# Shaping an antibody against a large polyvalent protein associated domain

The surface this antibody covers is made mostly of loops, with a little helix and strand, and mixes acidic, basic and hydrophobic side chains. It belongs to a large polyvalent protein associated domain-containing protein from Oscillospiraceae, and the sequence here may be just one domain of that protein.

Target: MEKAKTYQVEGATLTIPLQYDQKTGKYMEVYPDFLEHPIYTPEGHPIMLTLEDACAFGEERSAGEGLIDCGSCRFYRPFSNTLIGVCGHEKNRKA

Starting antibody Fv: VH: QVKLQQSGAEFVKAGASVKLSCKTSGYRSAFGLTHWVKQSPGQGLEWIGEINAFNGNINYNQKFKGKATLTVDKSSSTAYMHLNSLTSEDSAVYYCTSQSPYDISWGQGTTVTVSS VL: DIELTQSPLSLPVSLGDQASISCTSSQSYVDSDGYSYIHWYLQKPGQSPKLLIYTVSKLASGVPDRFSGSGSGTDFTLKISRVEAADLGIYFCSQETLLELTFGGGTKLEIK

The two are predicted to dock like this:
Amino acid sequence: MEKAKTYQVEGATLTIPLQYDQKTGKYMEVYPDFLEHPIYTPEGHPIMLTLEDACAFGEERSAGEGLIDCGSCRFYRPFSNTLIGVCGHEKNRKA
Amino acid sequence: QVKLQQSGAEFVKAGASVKLSCKTSGYRSAFGLTHWVKQSPGQGLEWIGEINAFNGNINYNQKFKGKATLTVDKSSSTAYMHLNSLTSEDSAVYYCTSQSPYDISWGQGTTVTVSS
Amino acid sequence: DIELTQSPLSLPVSLGDQASISCTSSQSYVDSDGYSYIHWYLQKPGQSPKLLIYTVSKLASGVPDRFSGSGSGTDFTLKISRVEAADLGIYFCSQETLLELTFGGGTKLEIK
């Protein structure tokens, strides 16, 4: 029984724990708090949850679409059909 | 929305040190990049430096390297600036700023008065 | 290091006048996203600076449209179409880059 799922996100290896949910009968991904414990790609870009609140440098993707979270930010690169992605803003890159 | 609350006025003797604080409130990700700015009478605004609470990056104005030290405490959303070896030329109002989408917020300022 | 030069240093006006304030940068800087991060602030006596214009020409929330910003390269301008008493104070421009933030020397808008 596998208890984790491994992703390759722009060169970073993420191991995401799975927790059994008895109501659905399925294993559910339990994402860590990337703000408290940041994980960076090799180029220094942070991994972020799609639903994480917009940061200081966020910008909407198109005028009038709004900015509420990383998923709605023009600098965010979503990873496939997951709830994670990469923030591409240079101010958030680890030096 | 985003609010910055700075520590109270400081009245200190030359040669002493002071540590100023800047607490950011609002939403969690608003505490990201803090700038510190000096305003002396008749000298306008001077950028001291910046600190990114998320990734720990710090950039100083060359003029203030060795004078100012910037730190953050992420758990309390508070940025700090330590000023050492104070002289009368350090007497000024010191501001912190915090950037949010489509806005830049300023704290109320902390007056530092250095006496000989 | 980038230097910003504001002119004029003092701008005496009558209420209702048009006003124009210049900010000239020693170096042209356009960020990798194509924007110049030039901002304008107003500081009234006893108060902190308040944002008026960000990214050259964008109005901050709650700022009336009699304020406008323009410019490119090294030359940027703040305009006020009709000065009101609430507009009096010291105006600063700033330029933000990846590594530093620079302020202009200020322009005092005051009554003749």
């Amino acid at each position: 029984m596998e208890k984790a799922k491994t992703y390759q996100v722009e060169g970073a290896t993420l191991t995401i724990p799975l927790q059994y949910d008895q109501k659905t009968g399925k294993y559910m991904e339990v994402y860590p708090d990337f703000l408290e414990h940041p994980i960076y790609t090799p180029e220094g870009h942070p991994i972020m949850l799609t639903l994480e609140d917009a940061c200081a440098f966020g910008e909407e993707r198109s005028a009038g679409e709004g900015l509420i979270d990383c998923g709605s930010c023009r600098f965010y690169r979503p990873f496939s059909n997951t709830l994670i992605g990469v923030c591409g803003h240079e101010k958030n890159r680890k030096a | 929305q985003v609010k910055l609350q700075q520590s109270g006025a400081e009245f200190v003797k030359a040669g002493a040190s002071v540590k100023l604080s800047c607490k950011t409130s609002g939403y969690r990700s608003a505490f990201g990049l803090t700038h510190w700015v000096k305003q002396s009478p008749g000298q306008g605004l001077e950028w001291i430096g910046e600190i990114n609470a998320f990734n720990g990056n710090i950039n100083y104005n060359q003029k203030f390297k060795g004078k100012a030290t910037l730190t953050v405490d992420k758990s309390s959303s508070t940025a700090y600036m330590h000023l050492n070896s104070l002289t009368s030329e350090d007497s000024a109002v010191y501001y912190c700023t915090s950037q949010s989408p489509y806005d830049i917020s300023w704290g109320q300022g902390t007056t530092v008065t250095v006496s000989s | 290091d980038i230097e910003l030069t504001q002119s004029p240093l003092s701008l005496p006006v009558s209420l209702g006048d048009q006003a124009s304030i210049s900010c000239t940068s020693s170096q042209s800087y356009v960020d990798s996203d194509g924007y110049s991060y030039i901002h304008w602030y107003l500081q009234k006596p006893g108060q902190s600076p308040k944002l008026l214009i960000y990214t050259v020409s964008k109005l901050a929330s709650g700022v009336p449209d009699r304020f406008s910003g323009s410019g490119s390269g090294t030359d940027f301008t703040l305009k006020i179409s009709r000065v009101e008493a609430a507009d009096l104070g010291i105006y600063f421009c700033s330029q933000e880059t990846l590594l530093e933030l620079t302020f202009g020397g200020g322009t005092k808008l005051e009554i003749k």

Every structure is computed, and every verdict on binding comes from a prediction about the interface rather than an experiment. Residues are numbered sequentially along each chain. Each step mutates the parent, the best design so far, and is compared with it.

## Step 1

In CDR-H2, heavy-chain Phe54 lies against target Leu35, Pro38 and Pro46, and heavy-chain Asn57 hydrogen-bonds to the target Arg93 backbone. Heavy-chain Tyr102 grazes target Leu67, while light-chain Leu98 meets target Glu90 and Lys91. What follows from heavy-chain F54R, N57M and Y102E with light-chain L98W?

Prediction: The variant ranks worse and cannot be placed reliably on the target. Putting a charge on a hydrophobic patch and removing a hydrogen-bonding amide are both plausible costs, but the four mutations cannot be separated.

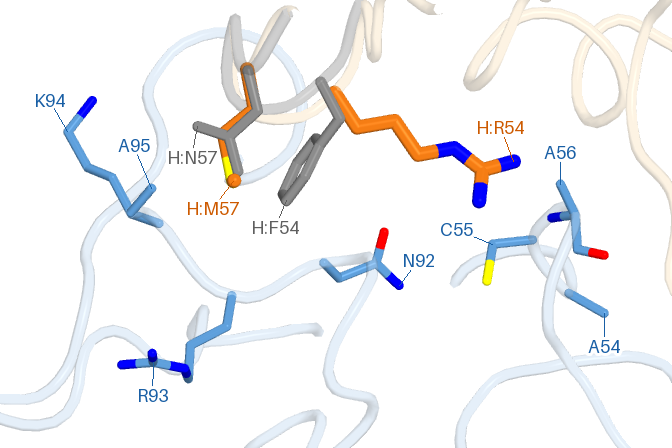
Heavy-chain F54R and N57M overlaid on the parent's pose near target Cys55, Asn92 and Arg93, with old side chains gray, new ones orange and target residues blue. Throughout, dashed lines are the polar contacts of just the one model drawn; only those that persist from model to model count as bonds in the text.

## Step 2

Heavy-chain Tyr102, in CDR-H3, only brushes target Leu67. Light-chain Leu98, in CDR-L3, rests on target Glu90 and Lys91 and bonds to the latter through its backbone. How does heavy-chain Y102F with light-chain L98K fare?

Prediction: Binding is predicted to be impaired, and no dependable pose emerges. The new lysine may be repelled by target Lys91, though the lost tyrosine hydroxyl could also matter.

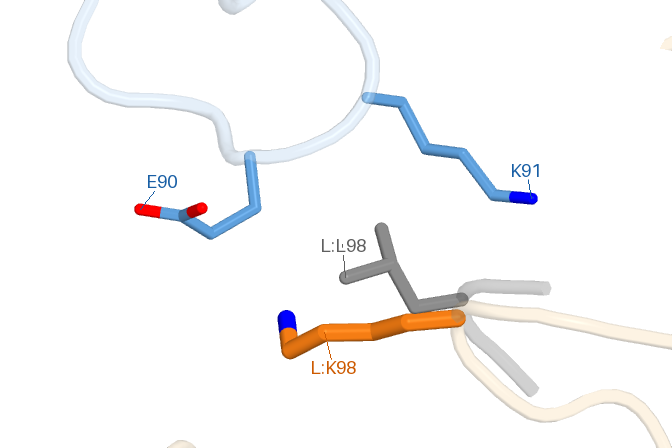
Light-chain L98K overlaid on the parent's pose beside target Glu90 and Lys91.

## Step 3

Heavy-chain Phe54 covers the target's Leu35 patch, and heavy-chain Asn55 hydrogen-bonds to the backbone of target Lys91 and Arg93. What happens with F54L and N55E?

Prediction: The pair is expected to reduce affinity, and its placement is uncertain. Glutamate cannot donate hydrogen bonds to backbone carbonyls as asparagine can, which may be the cost. The starting design remains the parent.

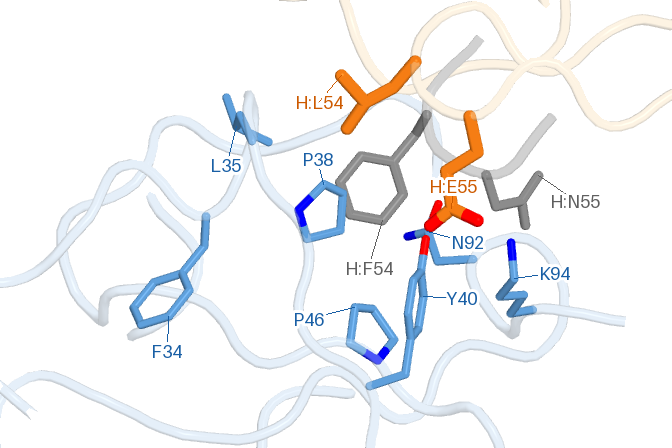
Heavy-chain F54L and N55E overlaid on the parent's pose near target Leu35, Pro38, Pro46 and Asn92.

## Step 4

In CDR-H1, heavy-chain Tyr27 skims target Asp53 and Ala54, and heavy-chain Phe31 has no lasting contact. What do Y27E and F31R do?

Prediction: Predicted binding is improved, and this becomes the parent. Heavy-chain Arg31 lies along target Leu35 and Cys55, hydrogen-bonds to the target Asp53 backbone and pairs backbones with target Ala56. Heavy-chain Glu27 makes no stable contact, so the arginine seems the likelier contributor. Heavy-chain Asn55 gains a bond to target Asn92, while heavy-chain Arg28 lets go of target Asp33 and Leu35.

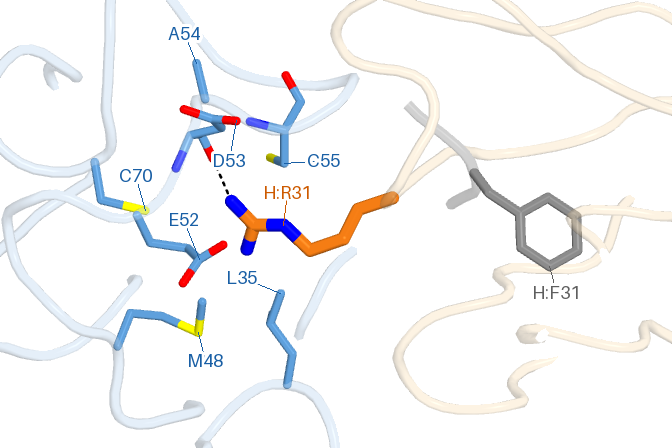
Heavy-chain F31R among target Leu35, Glu52, Asp53 and Cys55.

## Step 5

Heavy-chain Leu33, in CDR-H1, sits against target Phe57 and Lys91, while heavy-chain Gly56, in CDR-H2, has no steady partner. What is the effect of L33T and G56L?

Prediction: The design ranks better and is carried forward. Heavy-chain Thr33 keeps only the target Phe57 contact, and heavy-chain Leu56 adds none. The gain may be indirect: heavy-chain Ala30 settles onto target Cys55 and Ala56, and heavy-chain Arg31 forms a salt bridge with target Glu52.

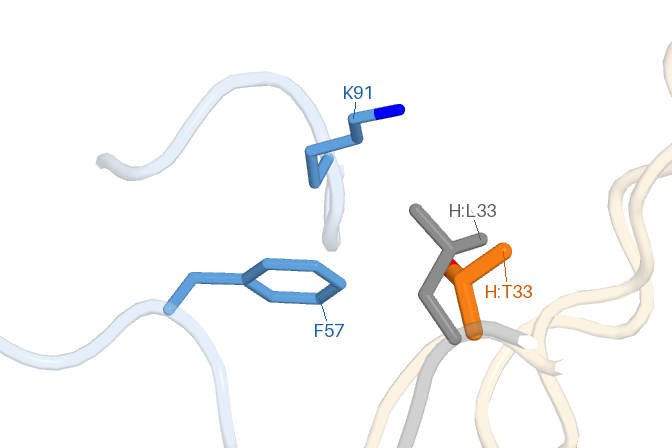
Heavy-chain L33T beside target Phe57 and Lys91.

## Step 6

Heavy-chain Glu27 and light-chain Asp31 lack stable contacts, and heavy-chain Ser100 grazes target Ala56. Heavy-chain Phe54 covers target Leu35, Pro38, Pro46 and Met48. How do heavy-chain E27Y, F54L and S100V with light-chain D31R compare?

Prediction: They are expected to enhance affinity greatly, and all are kept. Heavy-chain Tyr27 bonds to the target Ala54 backbone. Heavy-chain Leu54 retains the hydrophobic patch, reaches target Asn92 and bonds through its backbone to target Tyr40. Heavy-chain Arg28 regains target Asp33 and Leu35, though the salt bridge to target Glu52 goes.

Heavy-chain Val100 still only grazes target Ala56, and light-chain Arg31 just reaches target Glu59, where a positive charge may suit. No single mutation can take the credit, but leucine's fit points to N55E as the problem in step 3.

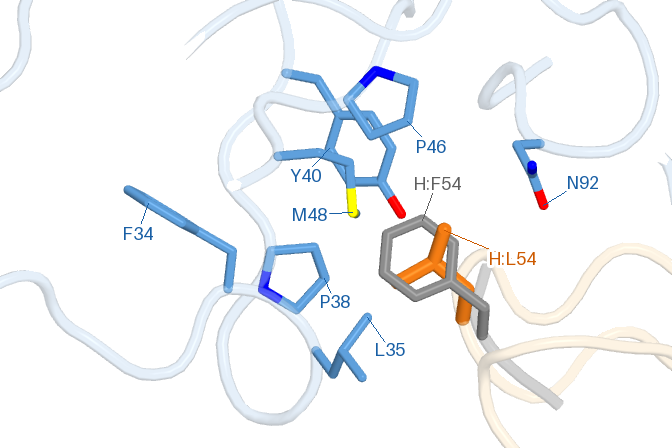
Heavy-chain F54L among target Leu35, Pro38, Tyr40, Pro46 and Met48.

## Step 7

Heavy-chain Arg28 forms a salt bridge with target Asp33 and touches target Leu35. Heavy-chain Arg31 contacts target Leu35, Glu52, Asp53, Cys55 and Ala56. What comes of R28K and R31Y?

Prediction: The variant is far less likely to bind, by the model. Heavy-chain Lys28 leaves both partners for target Asp53, and heavy-chain Tyr31 loses target Glu52 and the backbone pairing with target Ala56. New contacts elsewhere do not compensate, suggesting that this acidic region suits arginine's reach and broad hydrogen-bonding tip.

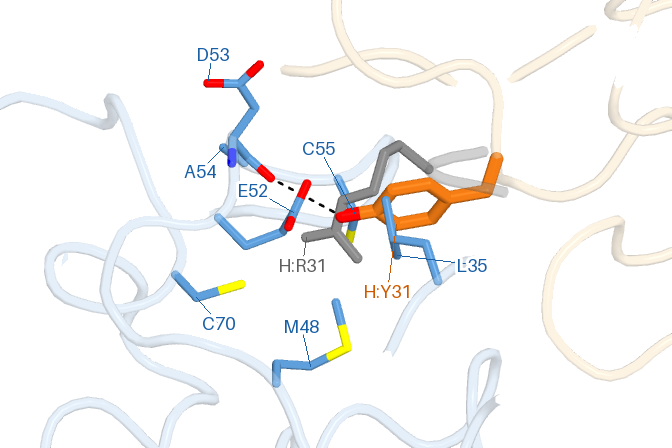
Heavy-chain R31Y near target Leu35, Glu52, Asp53 and Cys55.

## Step 8

Heavy-chain Thr33 rests on target Phe57, and heavy-chain Tyr102 brushes target Leu67. What if both become tryptophan, through T33W and Y102W?

Prediction: Predicted binding is sharply reduced. Heavy-chain Trp33 adds contacts with target Lys91, but heavy-chain Trp102 holds nothing steadily and the antibody shifts. Heavy-chain Ala30 loses target Leu35, and heavy-chain Arg31 loses target Glu52 and Ala56. The added bulk probably displaces CDR-H1.

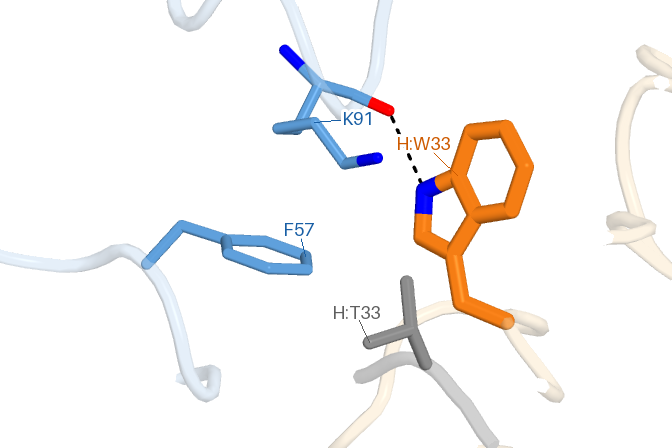
Heavy-chain T33W beside target Phe57 and Lys91.

## Step 9

Heavy-chain Leu54 fills the hydrophobic patch, and heavy-chain Asn55 bonds to the target backbone from Lys91 to Arg93. Heavy-chain Pro101 lies on target Ala54, Cys55 and Ala56, and light-chain Arg31 skims target Glu59. What do heavy-chain L54R, N55S and P101F with light-chain R31P do?

Prediction: The variant ranks far worse, with no trustworthy pose. As in step 1, arginine may be a poor match for the hydrophobic patch, and serine may be too short to replace the asparagine. Moving prolines could also reshape the loops.

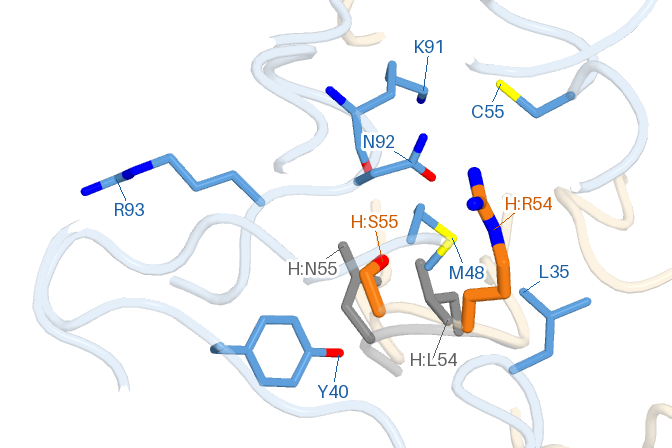
Heavy-chain L54R and N55S overlaid on the parent's pose near target Leu35, Met48, Lys91 and Asn92.

## Step 10

Heavy-chain Asn57 bonds to the target Arg93 backbone. Light-chain Ser32, in CDR-L1, hydrogen-bonds to target Glu59 and, through its backbone, to target Arg74. How do heavy-chain N57W and light-chain S32D fare?

Prediction: They are predicted to impair binding severely, and the complex cannot be modelled with confidence. Tryptophan may crowd the target's Arg93 loop, and aspartate would face a like charge at target Glu59.

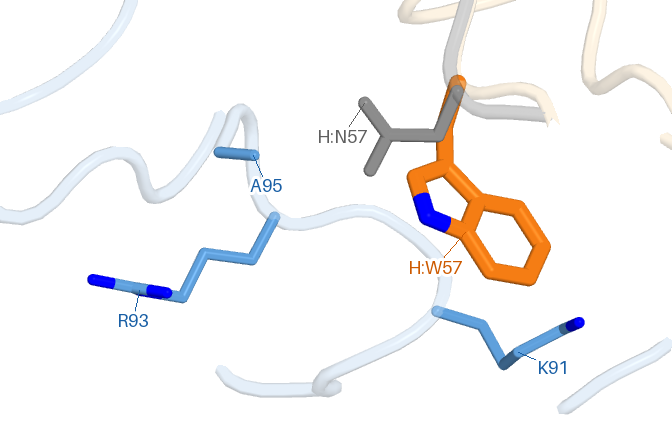
Heavy-chain N57W overlaid on the parent's pose near target Lys91, Arg93 and Ala95.

## Step 11

Heavy-chain Thr33 touches target Phe57. Light-chain Asp33 presses against the similarly charged target Glu59 and bonds to it through its backbone. What results from heavy-chain T33L and light-chain D33N?

Prediction: This design is more likely to bind, by the model, and replaces the parent. Heavy-chain Leu33 stays on target Phe57, and light-chain Asn33 hydrogen-bonds to target Glu59. Heavy-chain Gln99 gains target Ala56, while heavy-chain Leu54 loses its bond to target Tyr40. Relieved repulsion or better hydrophobic packing could each explain the gain.

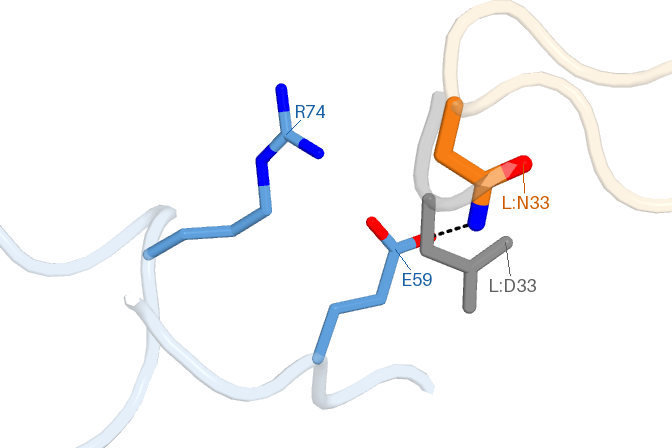
Light-chain D33N beside target Glu59 and Arg74.

## Step 12

Heavy-chain Gly32 grazes target Ala56, and light-chain Asn33 bonds to target Glu59. What happens with heavy-chain G32S and light-chain N33D?

Prediction: Predicted binding is essentially unchanged, so the parent stays. The serine adds no contact, and the aspartate restores the like-charge pairing. Unless the two offset each other, that repulsion costs little, which weakens the charge explanation for step 11.

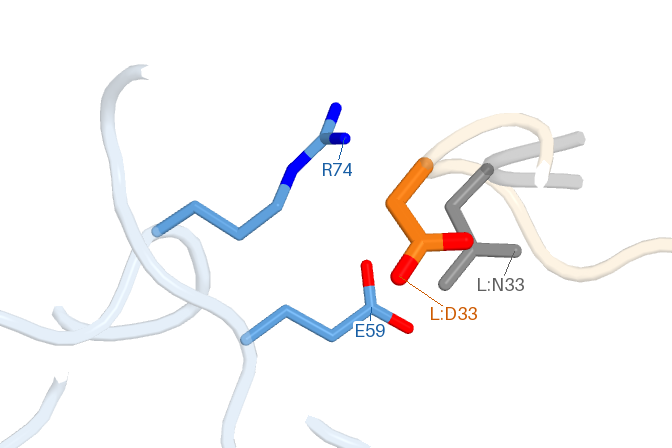
Light-chain N33D beside target Glu59 and Arg74.

## Step 13

Heavy-chain Leu33 sits on target Phe57. Heavy-chain Tyr102 now lies against target Leu67 and bonds to its backbone. What do L33K and Y102L bring?

Prediction: Affinity is expected to fall steeply, and no reliable pose is found. Lysine would put a charge beside target Phe57 and near target Lys91, while the new leucine gives up the tyrosine's ring and hydroxyl. Either could be responsible.

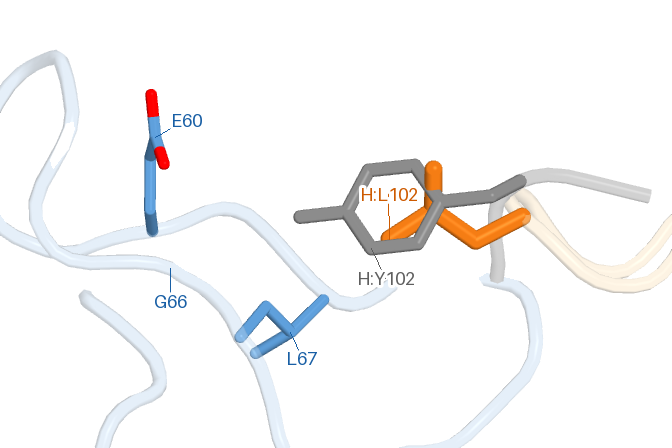
Heavy-chain Y102L overlaid on the parent's pose near target Glu60, Gly66 and Leu67.

## Step 14

Heavy-chain Ser29 and Asp103 and light-chain Tyr35 all lack lasting target contacts. How do heavy-chain S29I and D103T with light-chain Y35K compare?

Prediction: They are predicted to improve binding and are carried forward. None of the new side chains engages the target, and the only addition is heavy-chain Tyr27 resting on target Asp53. The contacts do not explain the gain.

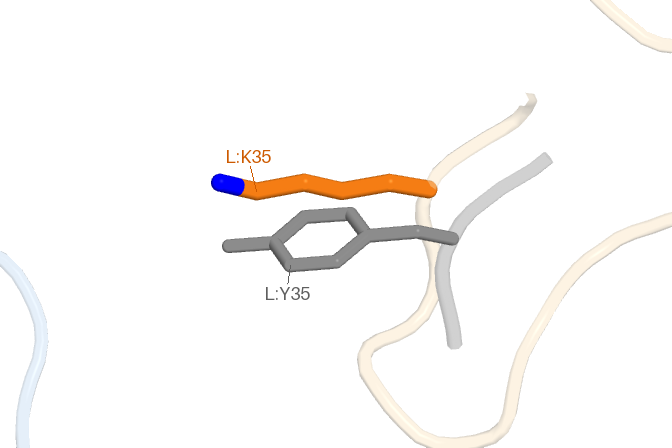
Light-chain Y35K, with no target residue close enough to be drawn.

## Step 15

Heavy-chain Arg28 holds target Asp33 and Leu35, and heavy-chain Tyr102 holds target Leu67. What is the effect of R28F and Y102F?

Prediction: The variant ranks worse. The phenylalanines stay against target Leu35 and Leu67, but the salt bridge and hydrogen bond vanish. Heavy-chain Tyr27 and Arg31 also lose contacts with target Asp53, although the arginine regains its salt bridge with target Glu52. Together with step 7, this suggests that heavy-chain Arg28 helps seat CDR-H1.

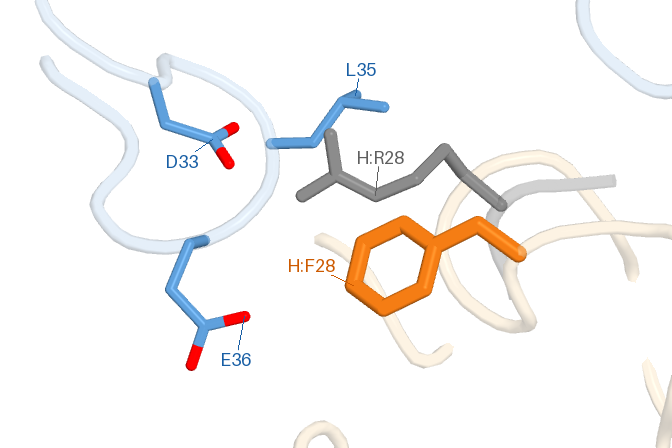
Heavy-chain R28F near target Asp33, Leu35 and Glu36.

## Step 16

Heavy-chain Tyr102 bonds to target Leu67, and light-chain Tyr37 brushes target Glu59. What follows from heavy-chain Y102F and light-chain Y37M?

Prediction: The design ranks about level with the parent, which is retained. The phenylalanine still touches target Leu67, the methionine has no steady partner, and light-chain Arg31 and Ser32 gain bonds to target Ala56 and Glu59. The hydroxyl at heavy-chain 102 seems dispensable, casting suspicion on L98K in step 2 and R28F in step 15.

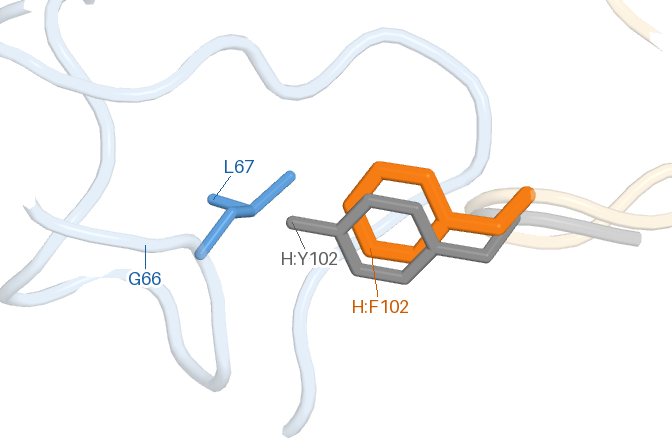
Heavy-chain Y102F beside target Gly66 and Leu67.

## Step 17

Heavy-chain Tyr27 contacts target Asp53 and Ala54, heavy-chain Asn55 bonds along target Lys91 to Arg93, and heavy-chain Val100 skims target Ala56. What do Y27V, N55M and V100L do?

Prediction: Predicted binding is reduced. Heavy-chain Val27 loses contact, Leu100 adds nothing, and Met55 touches target Asn92 without hydrogen bonding. Heavy-chain Asn57 also releases target Arg93. A new salt bridge from light-chain Lys35 to target Glu60 apparently cannot offset the lost backbone bonds.

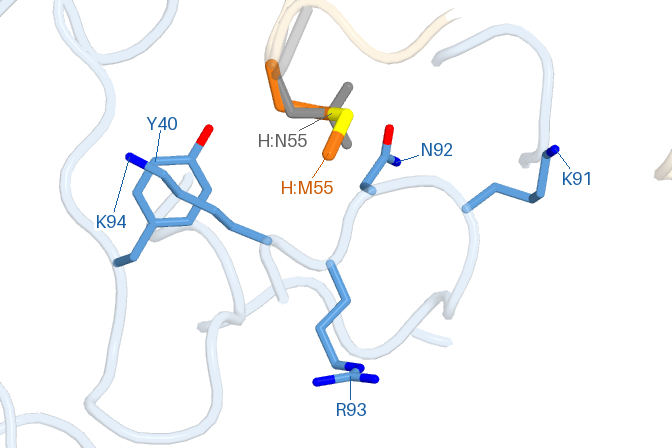
Heavy-chain N55M near target Lys91, Asn92 and Arg93.

## Step 18

Heavy-chain Leu54 covers the hydrophobic patch, heavy-chain Tyr102 holds target Leu67, and light-chain Lys35 has no stable partner. How do heavy-chain L54F and Y102R with light-chain K35Y fare?

Prediction: Little change in affinity is expected, and the parent stands. The phenylalanine covers the same patch plus target Tyr40, the arginine keeps a bond to the target Leu67 backbone, and the tyrosine makes no steady contact. Heavy-chain Asn55 and Asn57 lose bonds to target Asn92 and Arg93, so gains and losses may cancel.

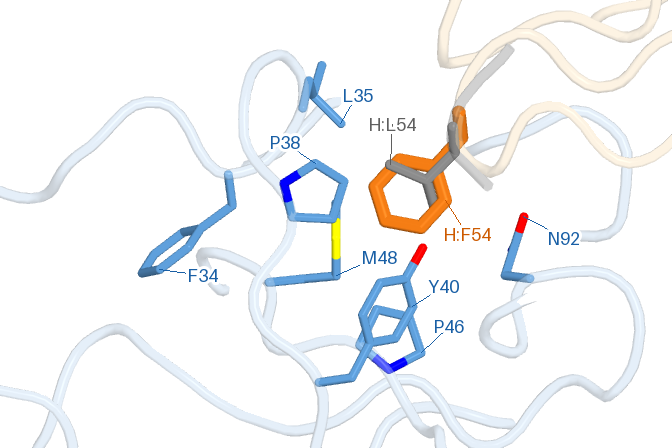
Heavy-chain L54F among target Leu35, Pro38, Tyr40, Pro46 and Met48.

## The resulting design

The best design comes from step 14. It ranks far better than the start and has a confidently predicted interface. It carries heavy-chain S29I, F31R, F54L, G56L, S100V and D103T, with light-chain D31R, D33N and Y35K.

Final antibody Fv: VH: QVKLQQSGAEFVKAGASVKLSCKTSGYRIARGLTHWVKQSPGQGLEWIGEINALNLNINYNQKFKGKATLTVDKSSSTAYMHLNSLTSEDSAVYYCTSQVPYTISWGQGTTVTVSS VL: DIELTQSPLSLPVSLGDQASISCTSSQSYVRSNGKSYIHWYLQKPGQSPKLLIYTVSKLASGVPDRFSGSGSGTDFTLKISRVEAADLGIYFCSQETLLELTFGGGTKLEIK

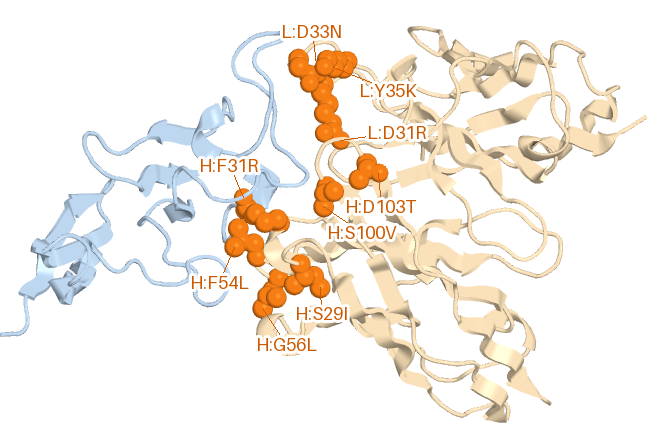
The whole final complex, with the target pale blue, the antibody pale orange and side chains that differ from the start as orange spheres.

## What does this target want from a binder?

Mutations always come in groups here, so preferences at single positions are inferences. In CDR-H1, the predictions favor arginine at heavy-chain 28, reaching target Asp33, and at heavy-chain 31, lying along target Leu35 and Asp53 to Ala56. Heavy-chain Tyr27 supports them, and leucine or threonine at heavy-chain 33 suits target Phe57.

In CDR-H2, they favor leucine or phenylalanine at heavy-chain 54, against target Leu35, Pro38, Pro46 and Met48. Asparagines at heavy-chain 55 and 57 suit the target backbone from Lys91 to Arg93. Heavy-chain Glu50 and Asn52 and light-chain Leu98 also hold target Lys91.

The edges appear more forgiving. Heavy-chain 102, near target Leu67, accepts tyrosine, phenylalanine or arginine in the later designs, and light-chain 33 accepts asparagine or aspartate.

The predictions disfavor variants with arginine at heavy-chain 54, lysine or tryptophan at heavy-chain 33 or light-chain 98, aspartate at light-chain 32, or replacements for heavy-chain Arg28, Arg31, Asn55 or Asn57.